# Minibinder mutations against a tetracyclin repressor-like C-terminal domain

A largely helical protein surface that mixes hydrophobic, polar and charged side chains poses a double problem: a binder has to cover the greasy parts while finding partners for the polar groups it shields from water. Here that surface belonged to a tetracyclin repressor-like C-terminal domain-containing protein, and the binder was a 63-residue helical miniprotein. All structures and outcomes below were computed, and none was checked by experiment.

Target sequence: MRDDLVTVLEFMRRRGLAKRHSALLRSVITQMHAHKELWRAYDENVIAARRATLRAVLRRGRESGEIRADVDLELLADLFTGPMLARAMLHEWKELPDGLAERIVDTVLEGVSPRR

Starting binder sequence: PETLSELLDKISEKLKSNKISKESRKKILKALGRAIAAFEDGDISEDELEEKIEELIDEIDKQ

Predicted structure:
């Protein structure tokens, strides 16, 4: 589970670095947000698929007992992805250092692991 | 030759048309979203994304 979560978040970090370094890519993303049909295309067919992948990893972790059974998986998915989205919105992708994916995963998993 | 920005505007305006069936619209939106994601991930070039958008515009125009 941990390695899968780190992989998902590391891809998210790399996409953020691409947006930081490419004015063309940032322009495409901005233009998608300005047009409802373009945003719908991306949201329903890309973002939804990426979230479904994350949800499947989390579901397996709850079934295996690595995550407590009472944890809301939609909230947990938001907790994993939220830090990088906040850095995108508030810091223009500037704060995406190596090791960020691991630190997010390890911090969040400590909060949802079984109590002793 | 049209820029990527001009092609994105053009397909956005084409997608507002009520001449497109719901099924065709869904197919085109899916293909467009996947092409943008592939470009974001570095799997296709800017030129390849432009070509894909032009294909989708032509598909709309055949409606």
């Amino acid at each position: 589970m941990r390695d899968d979560l780190v992989t998902v978040l590391e891809f998210m970090r790399r996409r953020g670095l691409a947006k930081r370094h490419s004015a063309l890519l940032r322009s495409v993303i901005t233009q998608m947000h300005a047009h409802k049909e373009l945003w719908r295309a991306y949201d329903e067919n890309v973002i939804a698929a990426r979230r479904a992948t994350l949800r499947a990893v989390l579901r397996r972790g709850r079934e295996s007992g690595e995550i407590r059974a009472d944890v809301d998986l939609e909230l947990l998915a938001d907790l994993f992805t939220g830090p990088m989205l906040a850095r995108a919105m508030l810091h223009e992708w500037k704060e995406l250092p190596d090791g960020l994916a691991e630190r997010i995963v390890d911090t969040v998993l400590e909060g949802v692991s079984p109590r002793r | 030759p049209e820029t990527l920005s001009e092609l994105l505007d053009k397909i956005s305006e084409k997608l507002k048309s009520n001449k497109i069936s719901k099924e065709s619209r869904k197919k085109i939106l899916k293909a467009l979203g996947r092409a943008i994601a592939a470009f974001e991930d570095g799997d296709i070039s800017e030129d390849e994304l432009e070509e894909k958008i032009e294909e989708l515009i032509d598909e709309i125009d055949k409606q």

Each candidate carried one binder mutation and was compared with the incumbent, the best design up to that point.

## 1. E40W

E40W, in the binder's second helix, was predicted to be very harmful. Glu40 had formed salt bridges with the target's Lys19 and Arg50, hydrogen-bonded to Tyr42 and rested against Arg15 and Leu25. With tryptophan, no reliable bound structure emerged. A bulky, neutral indole presumably could not replace a carboxylate among these basic residues.

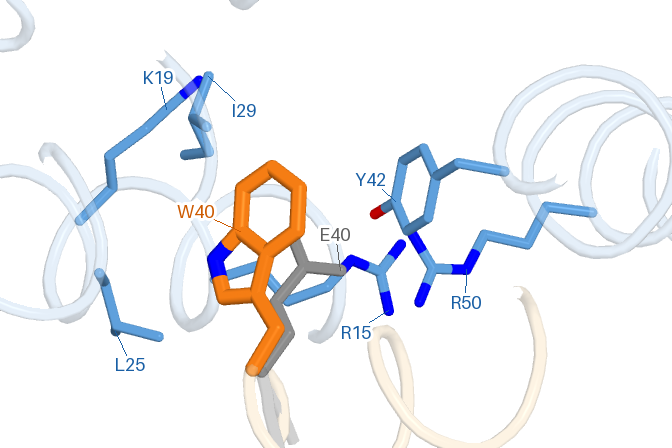
E40W near target Arg15, Lys19, Tyr42 and Arg50, with the old side chain in gray, the new one in orange and the target's residues in blue. Throughout, dashed lines are the polar contacts of just the one model drawn; a bond that most other predictions lack is treated as absent in the text.

## 2. A37H

The A37H candidate was expected to be a much weaker binder. Ala37, also in helix 2, had set its methyl group against the target's Val46. The histidine version could not be placed on the target with confidence, which suggested too little room for an imidazole ring.

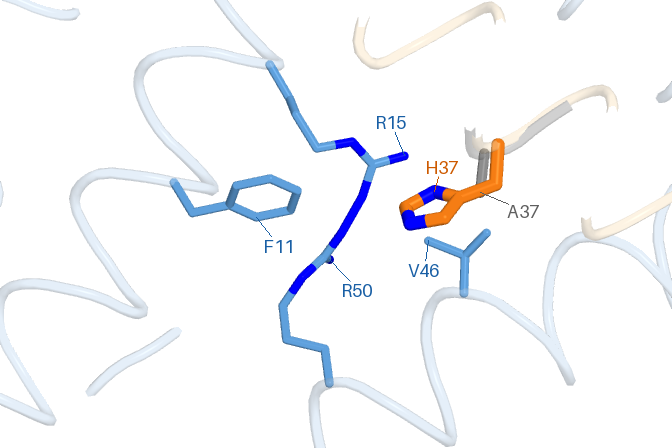
A37H with target Phe11, Arg15, Val46 and Arg50.

## 3. L32V

Shortening a helix 2 leucine with L32V was predicted to be harmless, though no improvement. Leu32 had lain against the target's Ala41, whereas valine only grazed target Leu38. That small hydrophobic contact apparently contributed little, and the incumbent kept its leucine.

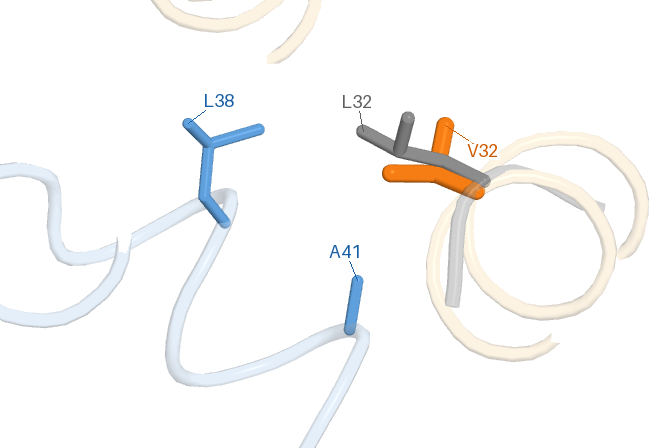
L32V beside target Leu38 and Ala41.

## 4. D41W

D41W gave a poorer predicted binder. Asp41, in helix 2, had been salt-bridged to the target's Arg50, while tryptophan merely brushed Arg15, Lys19 and Asn45. The binder shifted on the target, gaining some contacts, including a hydrogen bond from its Phe39 backbone to target Arg15, but losing the bonds from its Ser5 to target Gln31. The missing ion pair may have helped hold the original orientation.

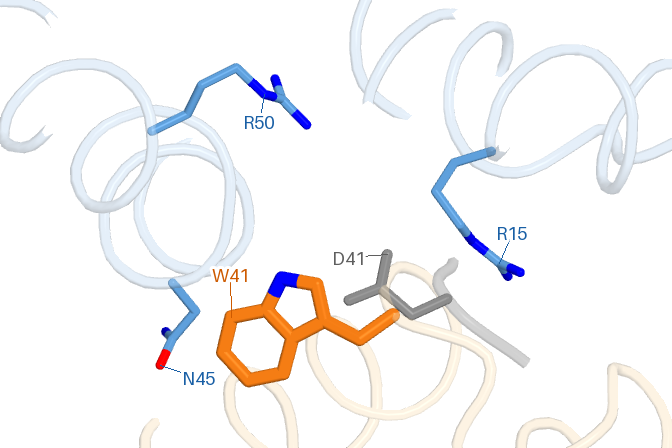
D41W with target Arg15, Asn45 and Arg50.

## 5. E40Y

With E40Y in helix 2, the design became a far poorer predicted binder. Tyrosine packed against the target's Leu25, Val28 and Ile29 and hydrogen-bonded to the backbone of Leu25 and Ile29. However, glutamate's links to target Lys19, Arg50 and Tyr42 were gone, as was the hydrogen bond from binder Asp9 to target Gln31. The new packing seemed a poor substitute for charge pairing.

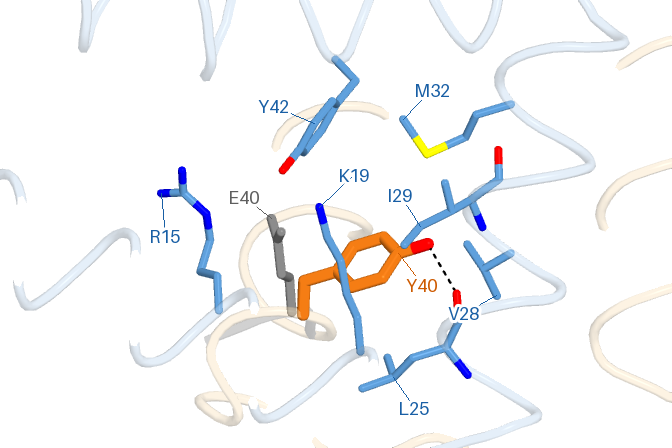
E40Y among target Arg15, Lys19, Leu25, Val28, Ile29 and Tyr42.

## 6. L4D

L4D, near the start of helix 1, was predicted to be harmful. Leu4 had covered the target's Leu24 and Val28, and aspartate reached only Leu24. Binder Leu8 also came away from target Leu38. A short, charged side chain probably paid a desolvation cost on this hydrocarbon patch with no partner to repay it.

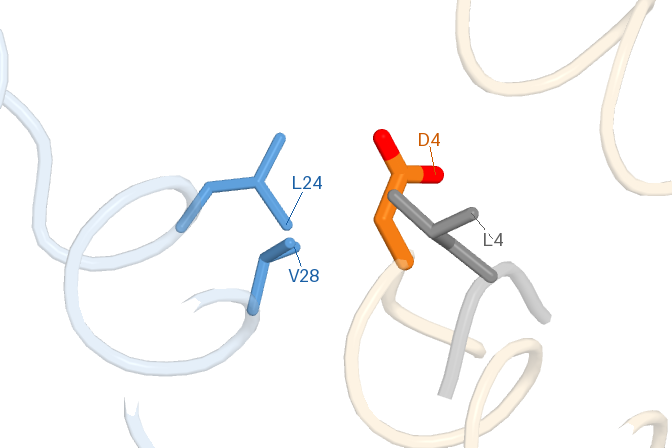
L4D next to target Leu24 and Val28.

## 7. I36Q

The helix 2 mutation I36Q was expected to yield a weaker binder. Ile36 had nestled against the target's Met32 and Tyr42, and glutamine retained only the tyrosine. In helix 1, binder Leu8 and Asp9 both lost hold of target Gln31. A polar amide likely fitted this hydrophobic spot less well than a branched hydrocarbon.

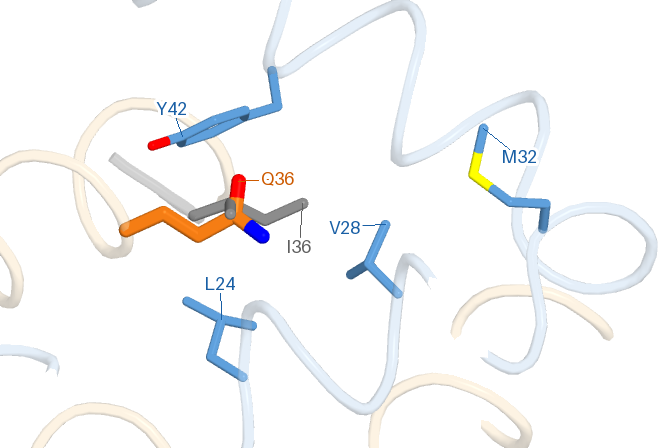
I36Q with target Leu24, Val28, Met32 and Tyr42.

## 8. D9S

A poorer predicted binder resulted from D9S in helix 1. Asp9 had hydrogen-bonded to the target's Gln31 and His35, but serine hardly reached either. The backbone hydrogen bond from binder Ser5 to target Gln31 disappeared too. Although still polar, serine was probably too short to do the carboxylate's job.

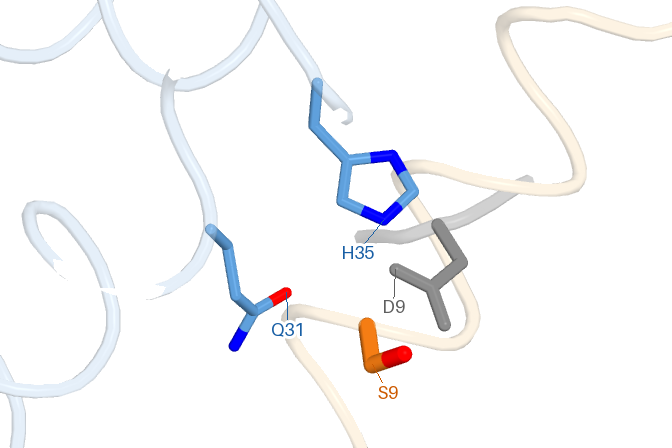
D9S facing target Gln31 and His35.

## 9. R34L

R34L left predicted binding essentially unchanged. Arg34, in helix 2, had only skimmed the target's Val46, and leucine was similarly marginal beside Asn45 and Val46. At this edge of the interface, trading a charge for a hydrocarbon seemed to matter little, and the mutation was not kept.

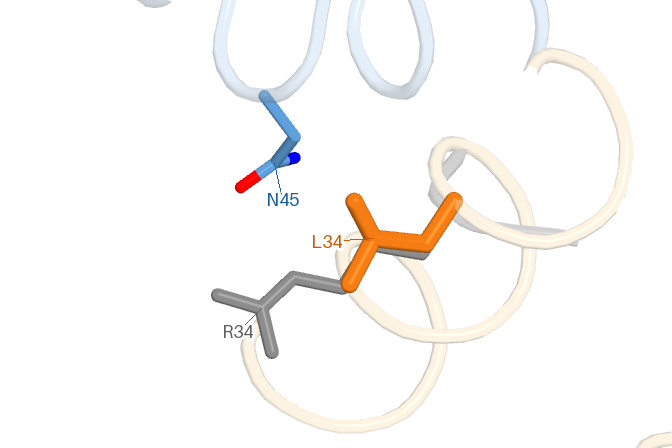
R34L near target Asn45.

## 10. D41S

The D41S candidate was expected to be a weaker binder. Serine gave up the helix 2 salt bridge to the target's Arg50 and made only glancing contact with Phe11 and Arg15. The binder again shifted, with its Leu8 leaving target Gln31 and its Ser12 leaving target Leu38. Since both a small and a large replacement had done this, lost charge was a likelier cause than size.

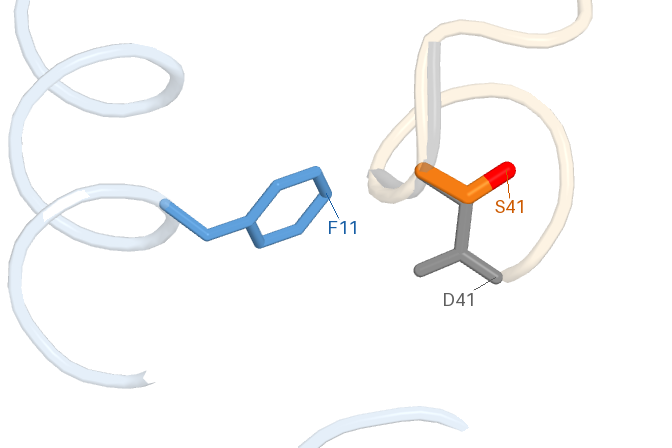
D41S near target Phe11, with the old binder laid onto the new pose.

## 11. I11Y

Placing an aromatic ring in helix 1 through I11Y was predicted to be harmful. Ile11 had scarcely met the target's Leu38, and tyrosine packed against it properly. Yet binder Leu8 lost its own contact with that leucine, and binder Leu15 parted from target Glu37. The ring may have displaced existing packing more than it added to it.

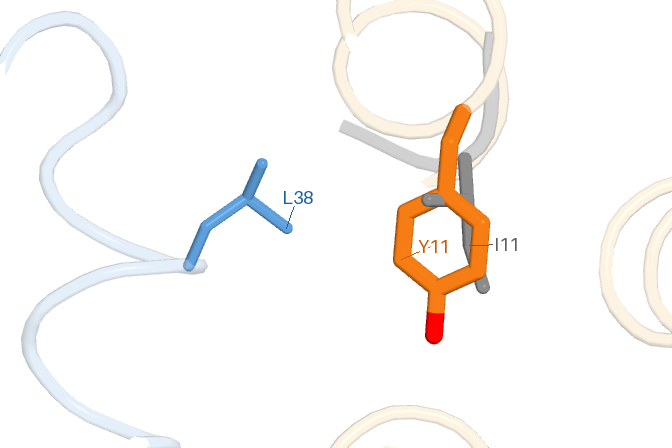
I11Y beside target Leu38.

## 12. L8E

L8E was predicted to be severely harmful. Leu8, in helix 1, had sat against the target's Val28, Gln31 and Leu38, and with glutamate there was no trustworthy model of the complex. Burying a negative charge in these largely nonpolar surroundings was the likely problem.

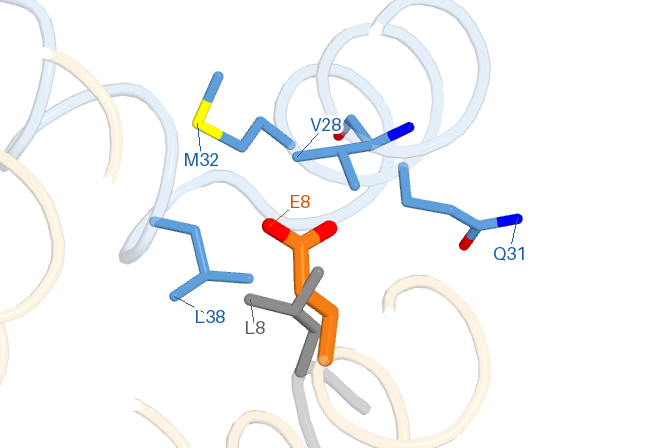
L8E among target Val28, Gln31, Met32 and Leu38.

## 13. A37G

A37G produced a better predicted binder and became the incumbent. Without alanine's methyl group, this helix 2 position only lightly touched the target's Val46 and Arg50, while binder Glu40 gained packing against target Tyr42. Glycine usually costs helix stability, but here it may have let the helix settle more closely. That reading also fitted the result with the bulkier histidine.

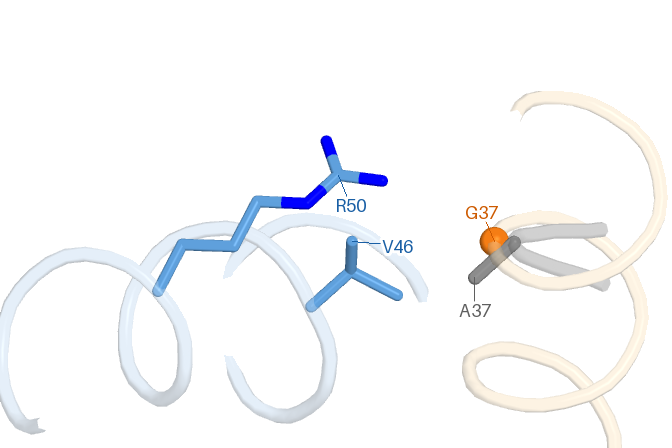
A37G opposite target Val46 and Arg50.

## 14. K16M

Added to the Gly37 incumbent, K16M was expected to make a weaker binder. Lys16, in helix 1, had lain against the target's Glu37, whereas methionine found no consistent partner. Although no salt bridge had been modelled, a positive charge near that glutamate may have been useful.

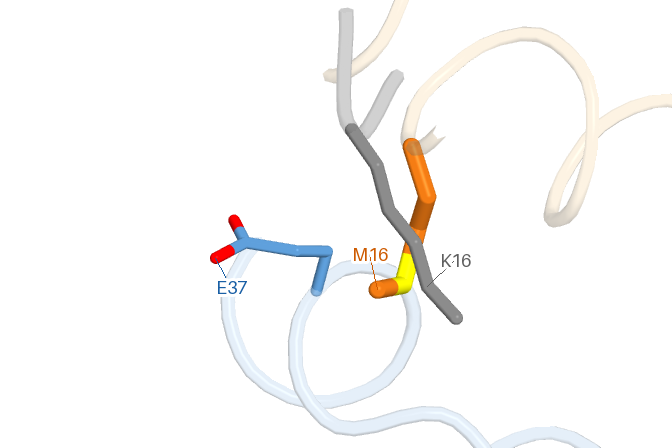
K16M near target Glu37.

## 15. D41L

The D41L candidate was a far poorer predicted binder. In the incumbent's helix 2, Asp41 now formed salt bridges with both Arg15 and Arg50 of the target. Leucine packed against Arg15, and its backbone hydrogen-bonded to target Arg14, while binder Glu40 picked up a salt bridge to Arg15. These apparently could not make up for removing an acid from between the arginines.

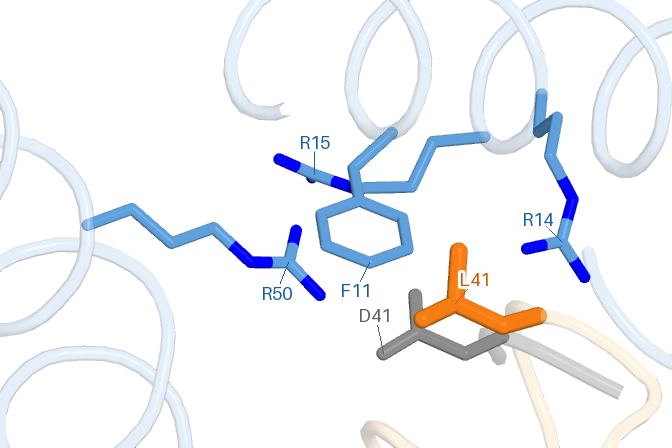
D41L with target Phe11, Arg14, Arg15 and Arg50.

## 16. S12Y

S12Y, in helix 1, was predicted to be helpful and joined A37G in a new incumbent. Ser12 had hydrogen-bonded to the target's His35 and Glu37 and touched Leu38. Tyrosine kept only packing against His35, a loop residue. Elsewhere, binder Leu4 gained target Leu24 and binder Leu29 gained target Glu37 and Leu38, while binder Leu8, Asp9 and Leu15 each lost a contact. A broad ring against the histidine may have helped, but these mixed changes did not clearly explain the gain.

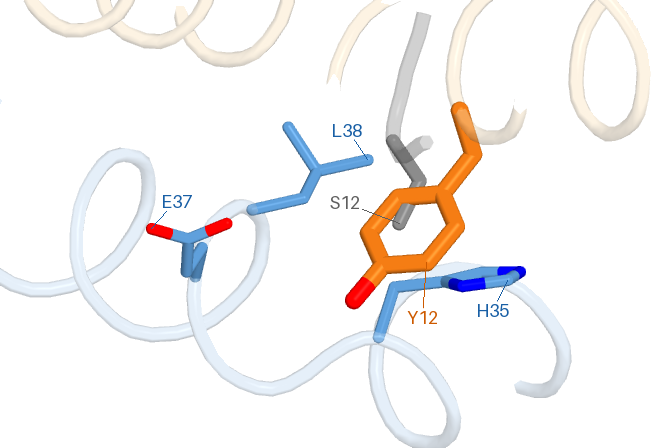
S12Y with target His35, Glu37 and Leu38.

## 17. E40L

E40L was expected to turn the new incumbent into a much weaker binder. Leucine, in helix 2, made plausible hydrophobic contacts with the target's Leu25, Val28, Ile29 and Tyr42. It sacrificed the salt bridges to Lys19 and Arg50 and the hydrogen bond to Tyr42. Aliphatic and aromatic replacements had now fared alike, pointing to the carboxylate as the important feature.

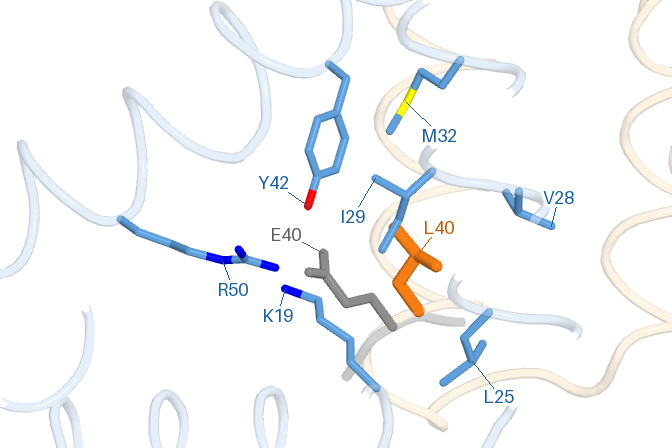
E40L among target Lys19, Leu25, Val28, Ile29, Tyr42 and Arg50.

## 18. S5A

The helix 1 mutation S5A was predicted to be harmless, and the incumbent stayed. Ser5 had hydrogen-bonded to the target's Gln31, which alanine only just reached, while binder Tyr12 gained packing against target Leu38. Either the serine's bonds were worth little or the new packing offset their loss.

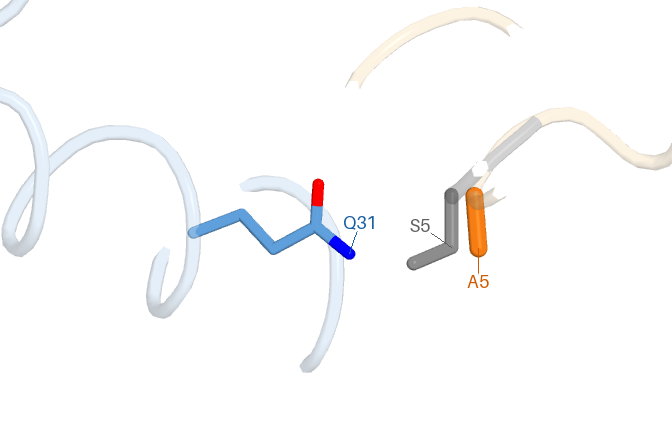
S5A beside target Gln31.

## What this target wants from a binder

The best design carried A37G and S12Y. It was a far better predicted binder than the starting design, and its interface was modelled with confidence.

Final binder sequence: PETLSELLDKIYEKLKSNKISKESRKKILKALGRAIGAFEDGDISEDELEEKIEELIDEIDKQ

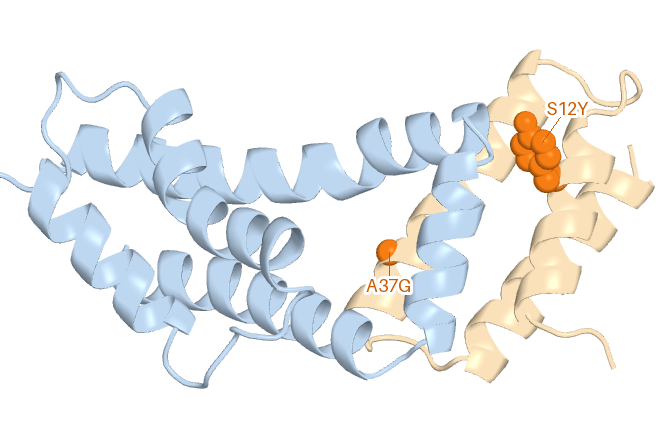
The whole final complex, with the target in pale blue, the binder in pale orange and the side chains that differ from the start as orange spheres.

The predictions favored acidic side chains at binder positions 40 and 41, facing the target's Arg15, Lys19 and Arg50. Every neutral replacement tried there was predicted to weaken binding, even those that found new packing. They also favored hydrophobic residues at binder positions 4, 8 and 36, over the patch formed by target Leu24, Val28 and Met32, where acids at 4 and 8 and an amide at 36 were unfavorable.

Size preferences depended on position. Glycine was preferred at binder position 37, close to target Val46, and tyrosine at position 12, against target His35. Rings at positions 37 and 11 were best avoided. At the polar contacts, the predictions favored keeping binder Asp9 for target Gln31 and binder Lys16 near target Glu37. Binder positions 5, 32 and 34 each tolerated the one substitution tried, making them the likeliest places to vary the sequence.